# Designing a helical minibinder against a 3'-5' exoribonuclease

How can a small helical protein cover a surface that is partly greasy and partly polar? The site on this Enterobacterales 3'-5' exoribonuclease mixes aliphatic and aromatic side chains with charged groups and exposed loop backbone. A binder must bury the nonpolar parts while leaving the polar ones in contact with water or a suitable partner.

Target sequence: MLVMNHVMLDIETLDVEKTAYILSVGAAFFVPETGEVGPGFYQVISLDHEQAGRTIAPSTVKWWMYQSSEAKNENFGGTKDLLDVLNEFVAFVLHNRNGRVKVWGNGKEFDCTIMHHALSQAGLECPWSFRDTLDVRTILALGESKGIFSHADKKFTGIRHTAFDDVLFQIALVSHIYMNLNKK

Starting binder, 67 residues: MARERLLEDFKEFFKFASQLMKLVKRHAGSSSDSYVERLEEAMEVVARVAFEFLKEFVEEMRRLRRR

Predicted structure:
């Protein structure tokens, strides 16, 4: 019996440090063994509220200035306060989990670390253990070494650098490799 | 259609640059003095990129006028 307890997490930010100012949060439950996508979460944070103690990097600001109009409009058009989004995210995970959650990031040292820091700063209990974080980059490397995956064959659909479209793309990549690694 | 798309691209970019400048300025107002210099650099980046975009816009409008 397959349990839906894997979560793909993707965040968009104005920095790369654990303290990064957060623009948007996307997540979805999935089953790596089958590629089934479960409940999803997507919220874009209002820029009208301060994120005290969170950081903005000039290089990341520059990077955003060169992104597509669609990506910029999506990530900079949010309406929710950070604290509200964090509370909703925790509720989303707790409502949909079946036991312990495994949370994926691309890389986990970015998505999982920044989200964990933001939850801690807000006084919220993180719904996963640091021991249960998994890295998309690790599975891609394994898939490539086995001939299951090639970076040249990646095809992205949707709007690049929007948190939820990136989540769906990353689920497809991980699940493809996961399923092929389990075959003989 | 090319001229109209170029004008729309300019409007979208300017709107974004203005929004981003406001964000960085607001964030700087709540930041420590030691962090403010980094945020001032971020504002300079926005201004510099916006100027580069304006320069490209003018050059492209001139090209379209010759057609």
């Amino acid at each position: 019996m397959l349990v839906m307890n894997h979560v793909m997490l993707d965040i968009e930010t104005l920095d790369v440090e654990k303290t990064a100012y957060i623009l948007s949060v996307g997540a979805a439950f999935f089953v790596p063994e089958t590629g089934e996508v479960g409940p999803g979460f997507y919220q874009v944070i209002s820029l009208d509220h301060e994120q005290a103690g969170r950081t903005i990097a000039p290089s990341t600001v520059k990077w955003w200035m060169y992104q597509s109009s669609e990506a910029k409009n999506e990530n900079f058009g949010g309406t929710k306060d950070l604290l509200d989004v964090l509370n909703e995210f925790v509720a989303f995970v707790l409502h949909n989990r079946n036991g312990r959650v495994k949370v994926w990031g691309n890389g986990k040292e970015f998505d999982c670390t920044i989200m964990h820091h933001a939850l801690s700063q807000a006084g919220l209990e993180c719904p996963w253990s640091f021991r249960d974080t998994l890295d998309v980059r690790t599975i891609l490397a394994l898939g490539e070494s086995k001939g299951i995956f090639s970076h040249a064959d990646k095809k992205f659909t949707g709007i690049r650098h929007t948190a939820f479209d990136d989540v769906l793309f990353q689920i497809a990549l991980v699940s493809h490799i996961y399923m092929n690694l389990n075959k003989k | 259609m090319a001229r109209e798309r170029l004008l729309e691209d300019f409007k979208e970019f300017f709107k974004f640059a203005s929004q981003l400048m406001k964000l960085v300025k607001r964030h700087a107002g709540s930041s420590s003095d030691s962090y403010v210099e980094r945020l001032e650099e971020a504002m300079e980046v926005v201004a510099r990129v916006a100027f580069e975009f304006l320069k490209e816009f003018v050059e492209e409008m001139r090209r379209l006028r010759r057609r």

All structures and binding outcomes here are computed predictions, with no measured affinity behind them. Each variant makes one replacement in the current lead, the best design so far, and is compared with it.

Binder helix 1 initially lies against target residues Y21, L47, M65 and F76, while helix 2 runs past the target's I56, P58, K62 and Y66.

## 1. S34R

S34R, in binder helix 2, is computed to be unfavorable. Neither serine nor arginine holds a steady contact with the target. Elsewhere, binder L23 loses its packing against target L47, but the contacts do not show how the replacement would cause that.

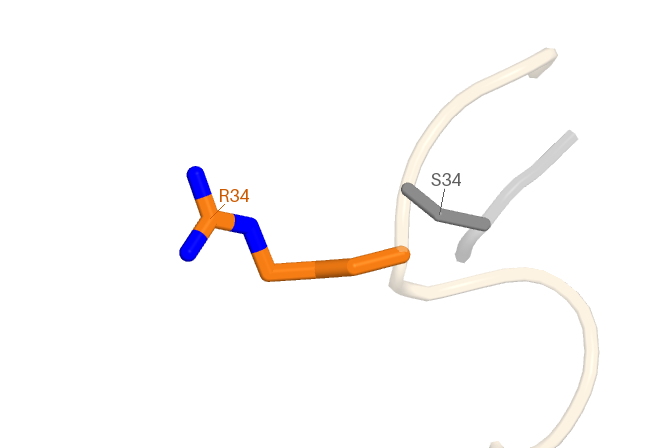
S34R has no target residue near enough to draw; close-ups show old side chains in gray, new ones in orange and target residues in blue. Throughout, dashed lines are the polar contacts of just the one model drawn; only those that persist from model to model count as bonds in the text.

## 2. R38L

The helix 2 replacement R38L is computed to be strongly unfavorable. The binder's arginine forms a salt bridge with target D15 and rests against target P58. With leucine, no reliable binding arrangement emerges. Leucine offers neither charge nor hydrogen bonding, so this position may need a polar tip.

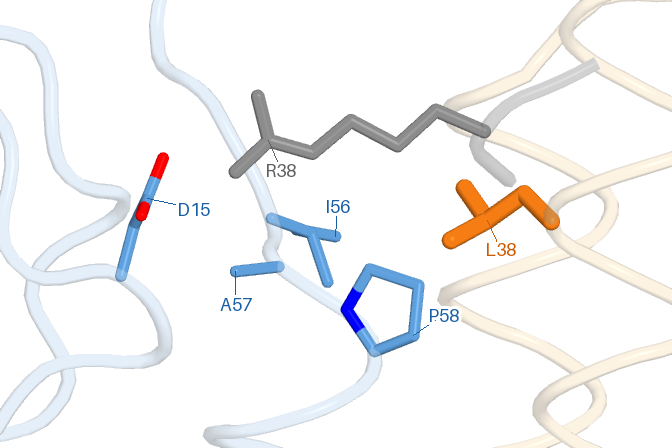
R38L with target D15, I56, A57 and P58.

## 3. R38E

Reversing the charge with R38E is unfavorable in the computation. Glutamate still meets target P58, but the salt bridge is gone and the binder shifts. New contacts appear, including a hydrogen bond from binder Q19 to target D48, while binder F16 leaves target W64 and M65, and binder L20 also leaves M65. Repulsion from the target's D15 is a plausible cause.

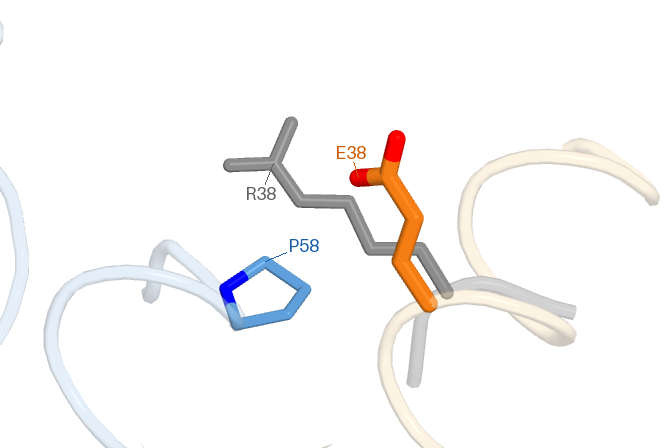
R38E with target P58, the old binder superimposed on the new pose.

## 4. L20I

L20I, in helix 1, is computed to be unfavorable. Leucine nestles among target V61, M65 and F76, whereas isoleucine only grazes F76. Binder H27 also loses its hold on target I56 and the R54 backbone, although binder R26 gains a salt bridge to target D48. The two isomers are similarly hydrophobic, so shape probably matters: isoleucine branches closer to the backbone and fills space differently.

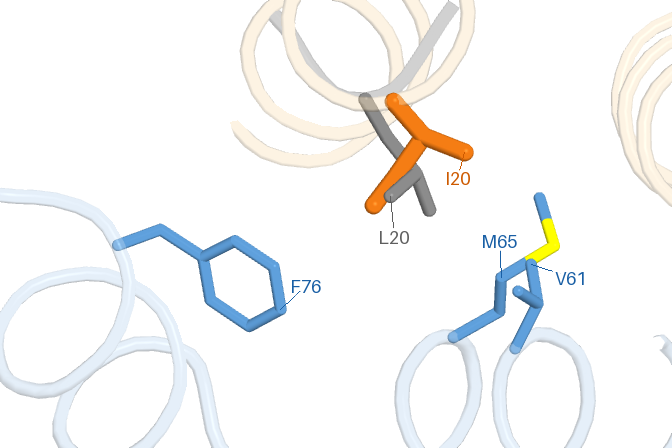
L20I with target V61, M65 and F76.

## 5. E52A

The computed effect of E52A, in helix 2, is strongly unfavorable. Glutamate hydrogen-bonds to target Y66, which alanine's methyl group cannot do, and the variant has no dependable placement on the target. Losing that bond may contribute, as may the change in charge.

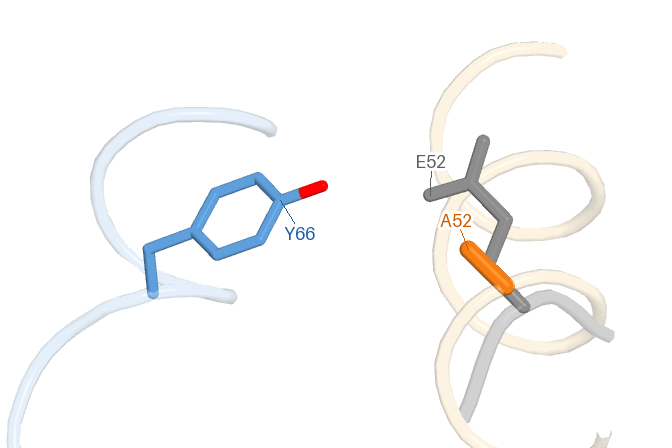
E52A with target Y66.

## 6. Q19E

In helix 1, Q19E is computed to be unfavorable. Glutamine lies against target L47 and F76 and hydrogen-bonds to the F76 backbone, while glutamate keeps no lasting contact. Despite its similar shape, glutamate lacks the amide's hydrogen-bond donor and is costlier to strip of water, which likely suits this nonpolar spot poorly.

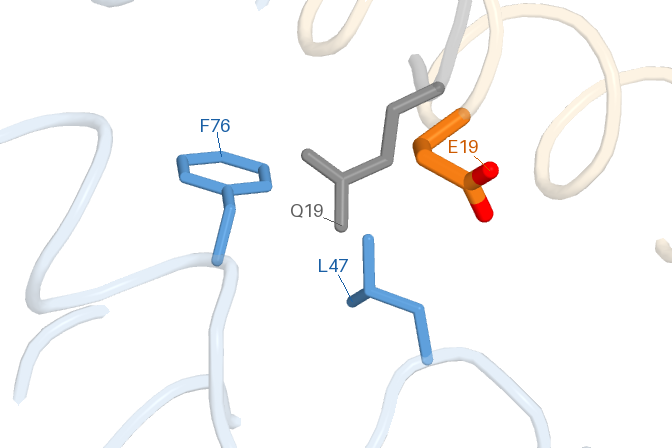
Q19E with target L47 and F76.

## 7. E41W

E41W proves strongly unfavorable in the computation. The glutamate on binder helix 2 leans on target P58, and with tryptophan the docking becomes uncertain. Aromatic rings often stack well on proline, but here the large, rigid indole may not have room.

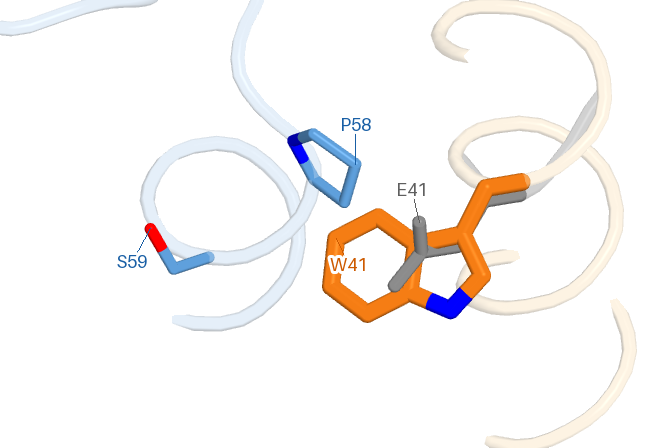
E41W with target P58 and S59.

## 8. L23Y

L23Y, in helix 1, is computed to be strongly unfavorable. Leucine fits against target Y21 and L47, while the tyrosine variant yields no trustworthy complex. A longer, flat side chain with a hydroxyl probably matches this hydrophobic space badly.

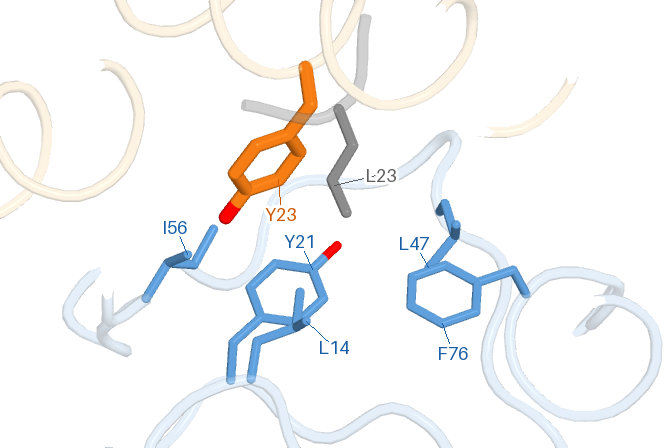
L23Y with target L14, Y21, L47, I56 and F76, the variant superimposed on the earlier design's pose.

## 9. F16M

For F16M, also in helix 1, the computed outcome is strongly unfavorable. Phenylalanine contacts target W64, M65, K72 and F76, but with methionine the binder cannot be placed with confidence. A thin, flexible chain presumably cannot replace the ring's broad packing face.

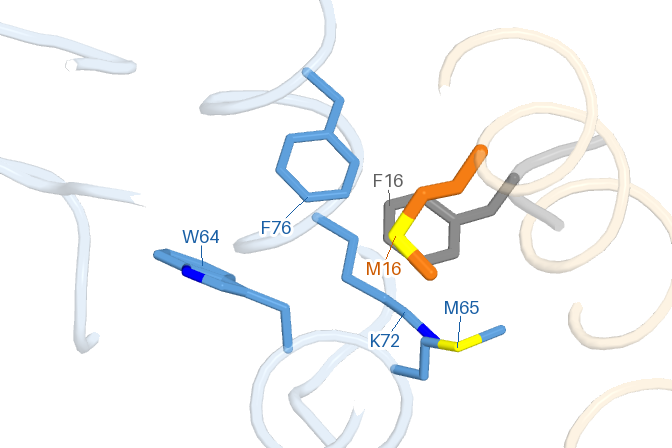
F16M with target W64, M65, K72 and F76.

## 10. L54K

L54K, in binder helix 2, is computed to be favorable, and the variant becomes the current lead. Neither side chain touches the target steadily, so contacts do not explain the gain. Lysine may suit water exposure better or improve the overall charge balance.

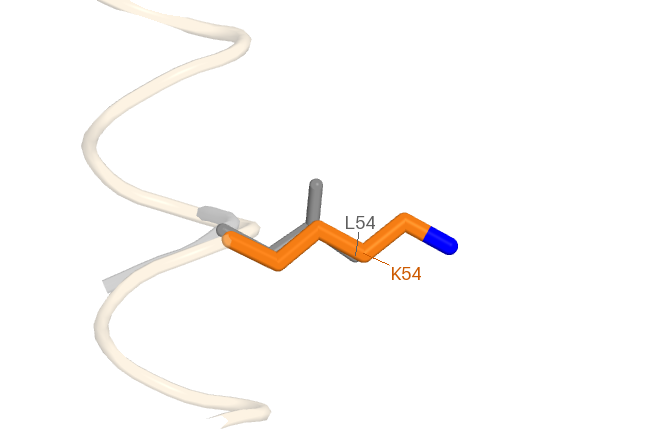
L54K, with no target residue near enough to draw.

## 11. R38L with K54

In the lead carrying K54, R38L is computed to be strongly unfavorable. Here the arginine packs against target A57 and P58 without a steady salt bridge to D15, yet leucine again leaves the binding arrangement unresolved. Loss of that bridge is therefore unlikely to be the whole explanation.

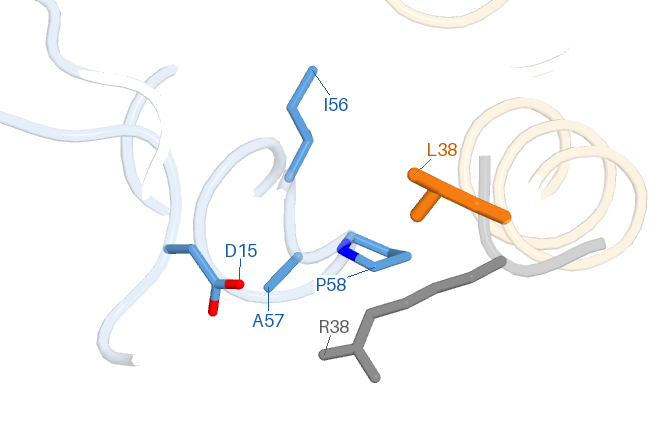
R38L with target D15, I56, A57 and P58.

## 12. F16M with K54

Made in the same lead, F16M has a strongly unfavorable computed effect. Phenylalanine still sits among target W64, M65, K72 and F76, and methionine again gives no credible complex. The repeat supports a need for the ring's shape.

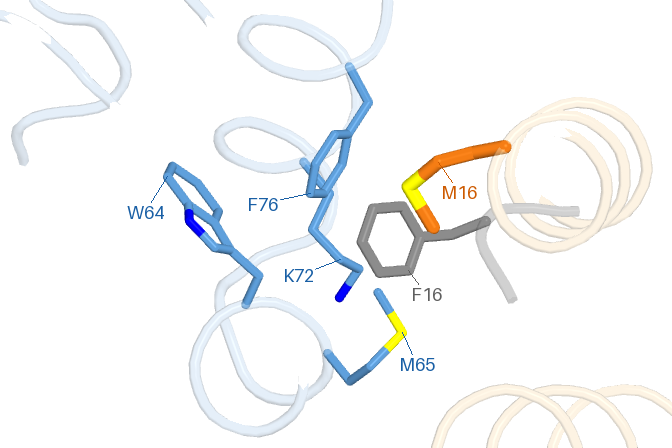
F16M with target W64, M65, K72 and F76.

## 13. V24I

The computation finds V24I, in helix 1, favorable. Valine has no persistent target contact, whereas isoleucine reaches target V61. The extra carbon probably closes a small gap beside the hydrophobic patch. I24 joins K54 in the current lead.

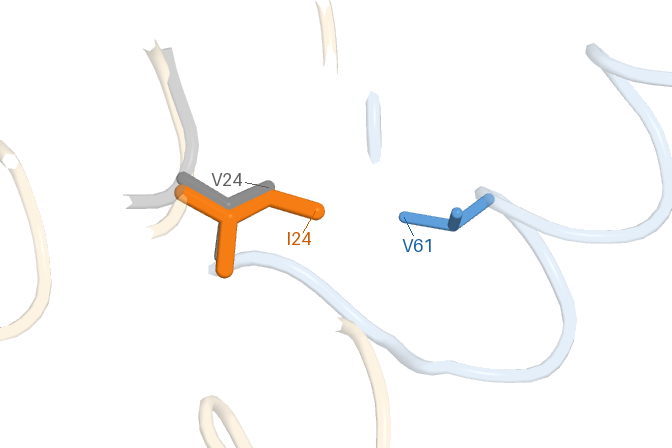
V24I with target V61.

## 14. S30I

S30I, in helix 1, is computed to be favorable. Serine's hydrogen bond to target E50 gives way to isoleucine packing against target E50 and A52. An exposed hydrogen bond competes with water, so covering A52 and the carbon portion of E50 may be worth more. The current lead now carries I24, I30 and K54.

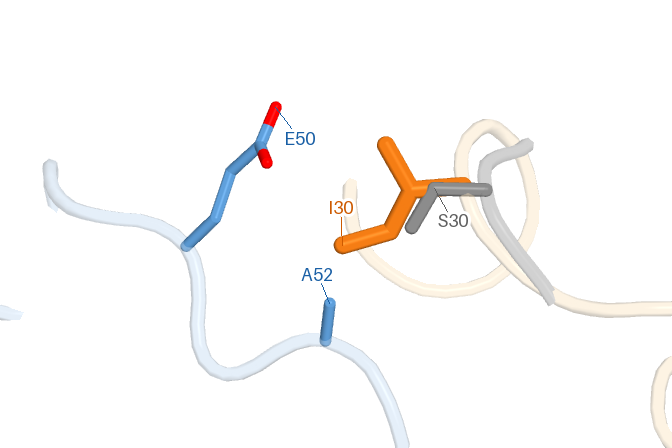
S30I with target E50 and A52.

## 15. R38L with I24, I30 and K54

In this lead, R38L is computed to be strongly unfavorable. Arginine lies on target A57 and P58, while leucine meets P58, V61, K62 and M65 as the binder moves. Binder L23 and I30 gain contact with target I56, and I30 with P58. However, binder L20, L23 and H27 part from target F76, L47 and Y21, respectively. Leucine seems to find hydrophobic partners at the expense of helix 1's fit.

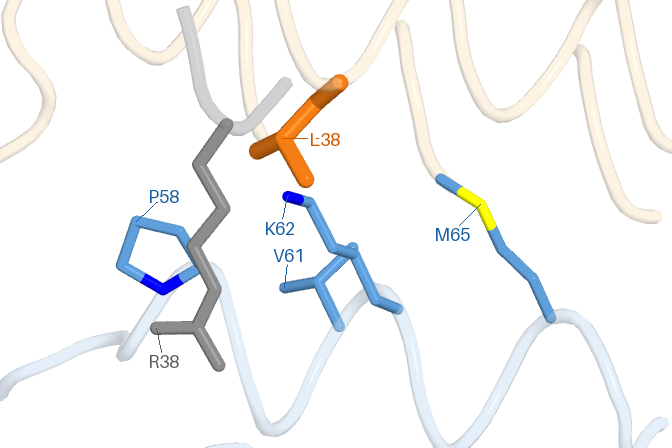
R38L with target P58, V61, K62 and M65, the old binder superimposed on the new pose.

## 16. R38Q

R38Q is computed to be about neutral, so the lead keeps arginine. Glutamine gives up target A57, stays on P58 and hydrogen-bonds to the target's I56 backbone, while binder Y35 loses its own bond to that backbone. Binder R48 also comes near the like-charged target K62. Together with leucine and glutamate, this suggests that position 38 wants a polar hydrogen-bond donor but need not be positive.

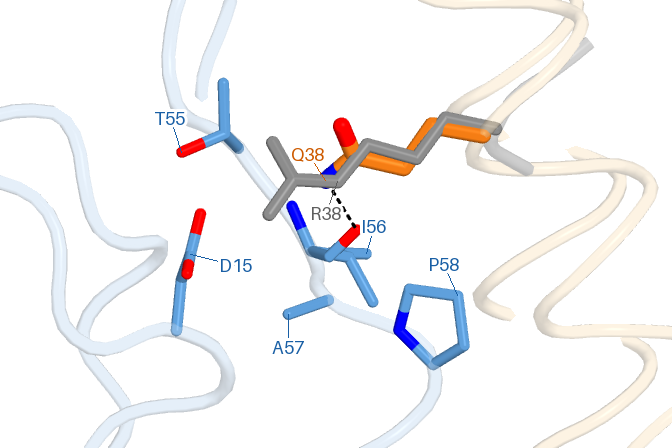
R38Q with target D15, T55, I56, A57 and P58.

## 17. E41Q

E41Q makes little computed difference and is not carried forward. Glutamate packs against target P58, which glutamine only brushes. The charge seems dispensable, consistent with bulk being tryptophan's problem here.

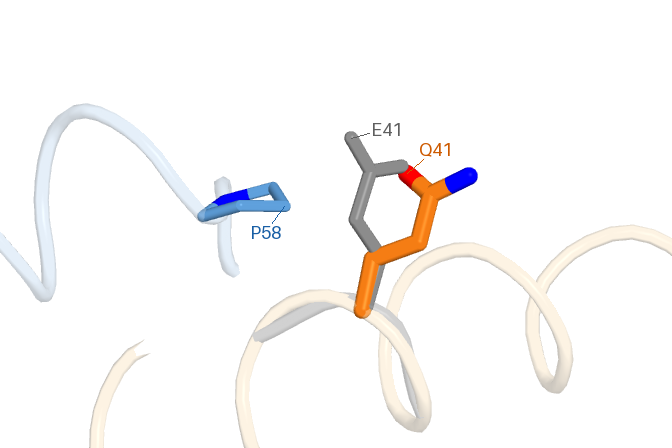
E41Q with target P58.

## What this target wants

The best design combines V24I, S30I and L54K. It is predicted to be far more favorable than the start, with a confidently modelled interface.

Final sequence: MARERLLEDFKEFFKFASQLMKLIKRHAGISSDSYVERLEEAMEVVARVAFEFKKEFVEEMRRLRRR

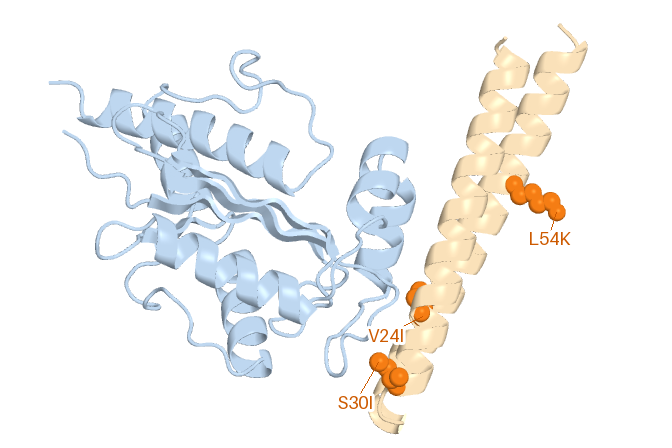
The final complex, with the target pale blue, the binder pale orange and side chains that differ from the start as orange spheres.

On binder helix 1, the predictions favor closely fitted hydrophobic side chains: aromatic F16 among target W64, M65, K72 and F76, L20 against M65 and F76, and L23 against Y21 and L47. Isoleucines at binder positions 24 and 30 extend the packing to target V61 and to E50 and A52. A neutral amide at binder position 19 is favored for meeting the target's F76 backbone.

On helix 2, the predictions favor arginine or glutamine at position 38 and a modest polar side chain at 41, both near target P58. Lysine is preferred to leucine at 54, which makes no steady contact. Glutamate is preferred to alanine at 52, although its hydrogen bond to target Y66 is absent from the final model.

Other binder residues support the interface but were not varied. R26, H27 and Y35 hydrogen-bond to the target's loop backbone, while F13, V46 and V49 cover target M65.

The predictions argue against bulky aromatics at binder positions 23 and 41, negative charge at 19 and 38, leucine at 38 and arginine at 34. They also disfavor methionine at 16 and isoleucine at 20, where shape appears to matter as well as hydrophobicity.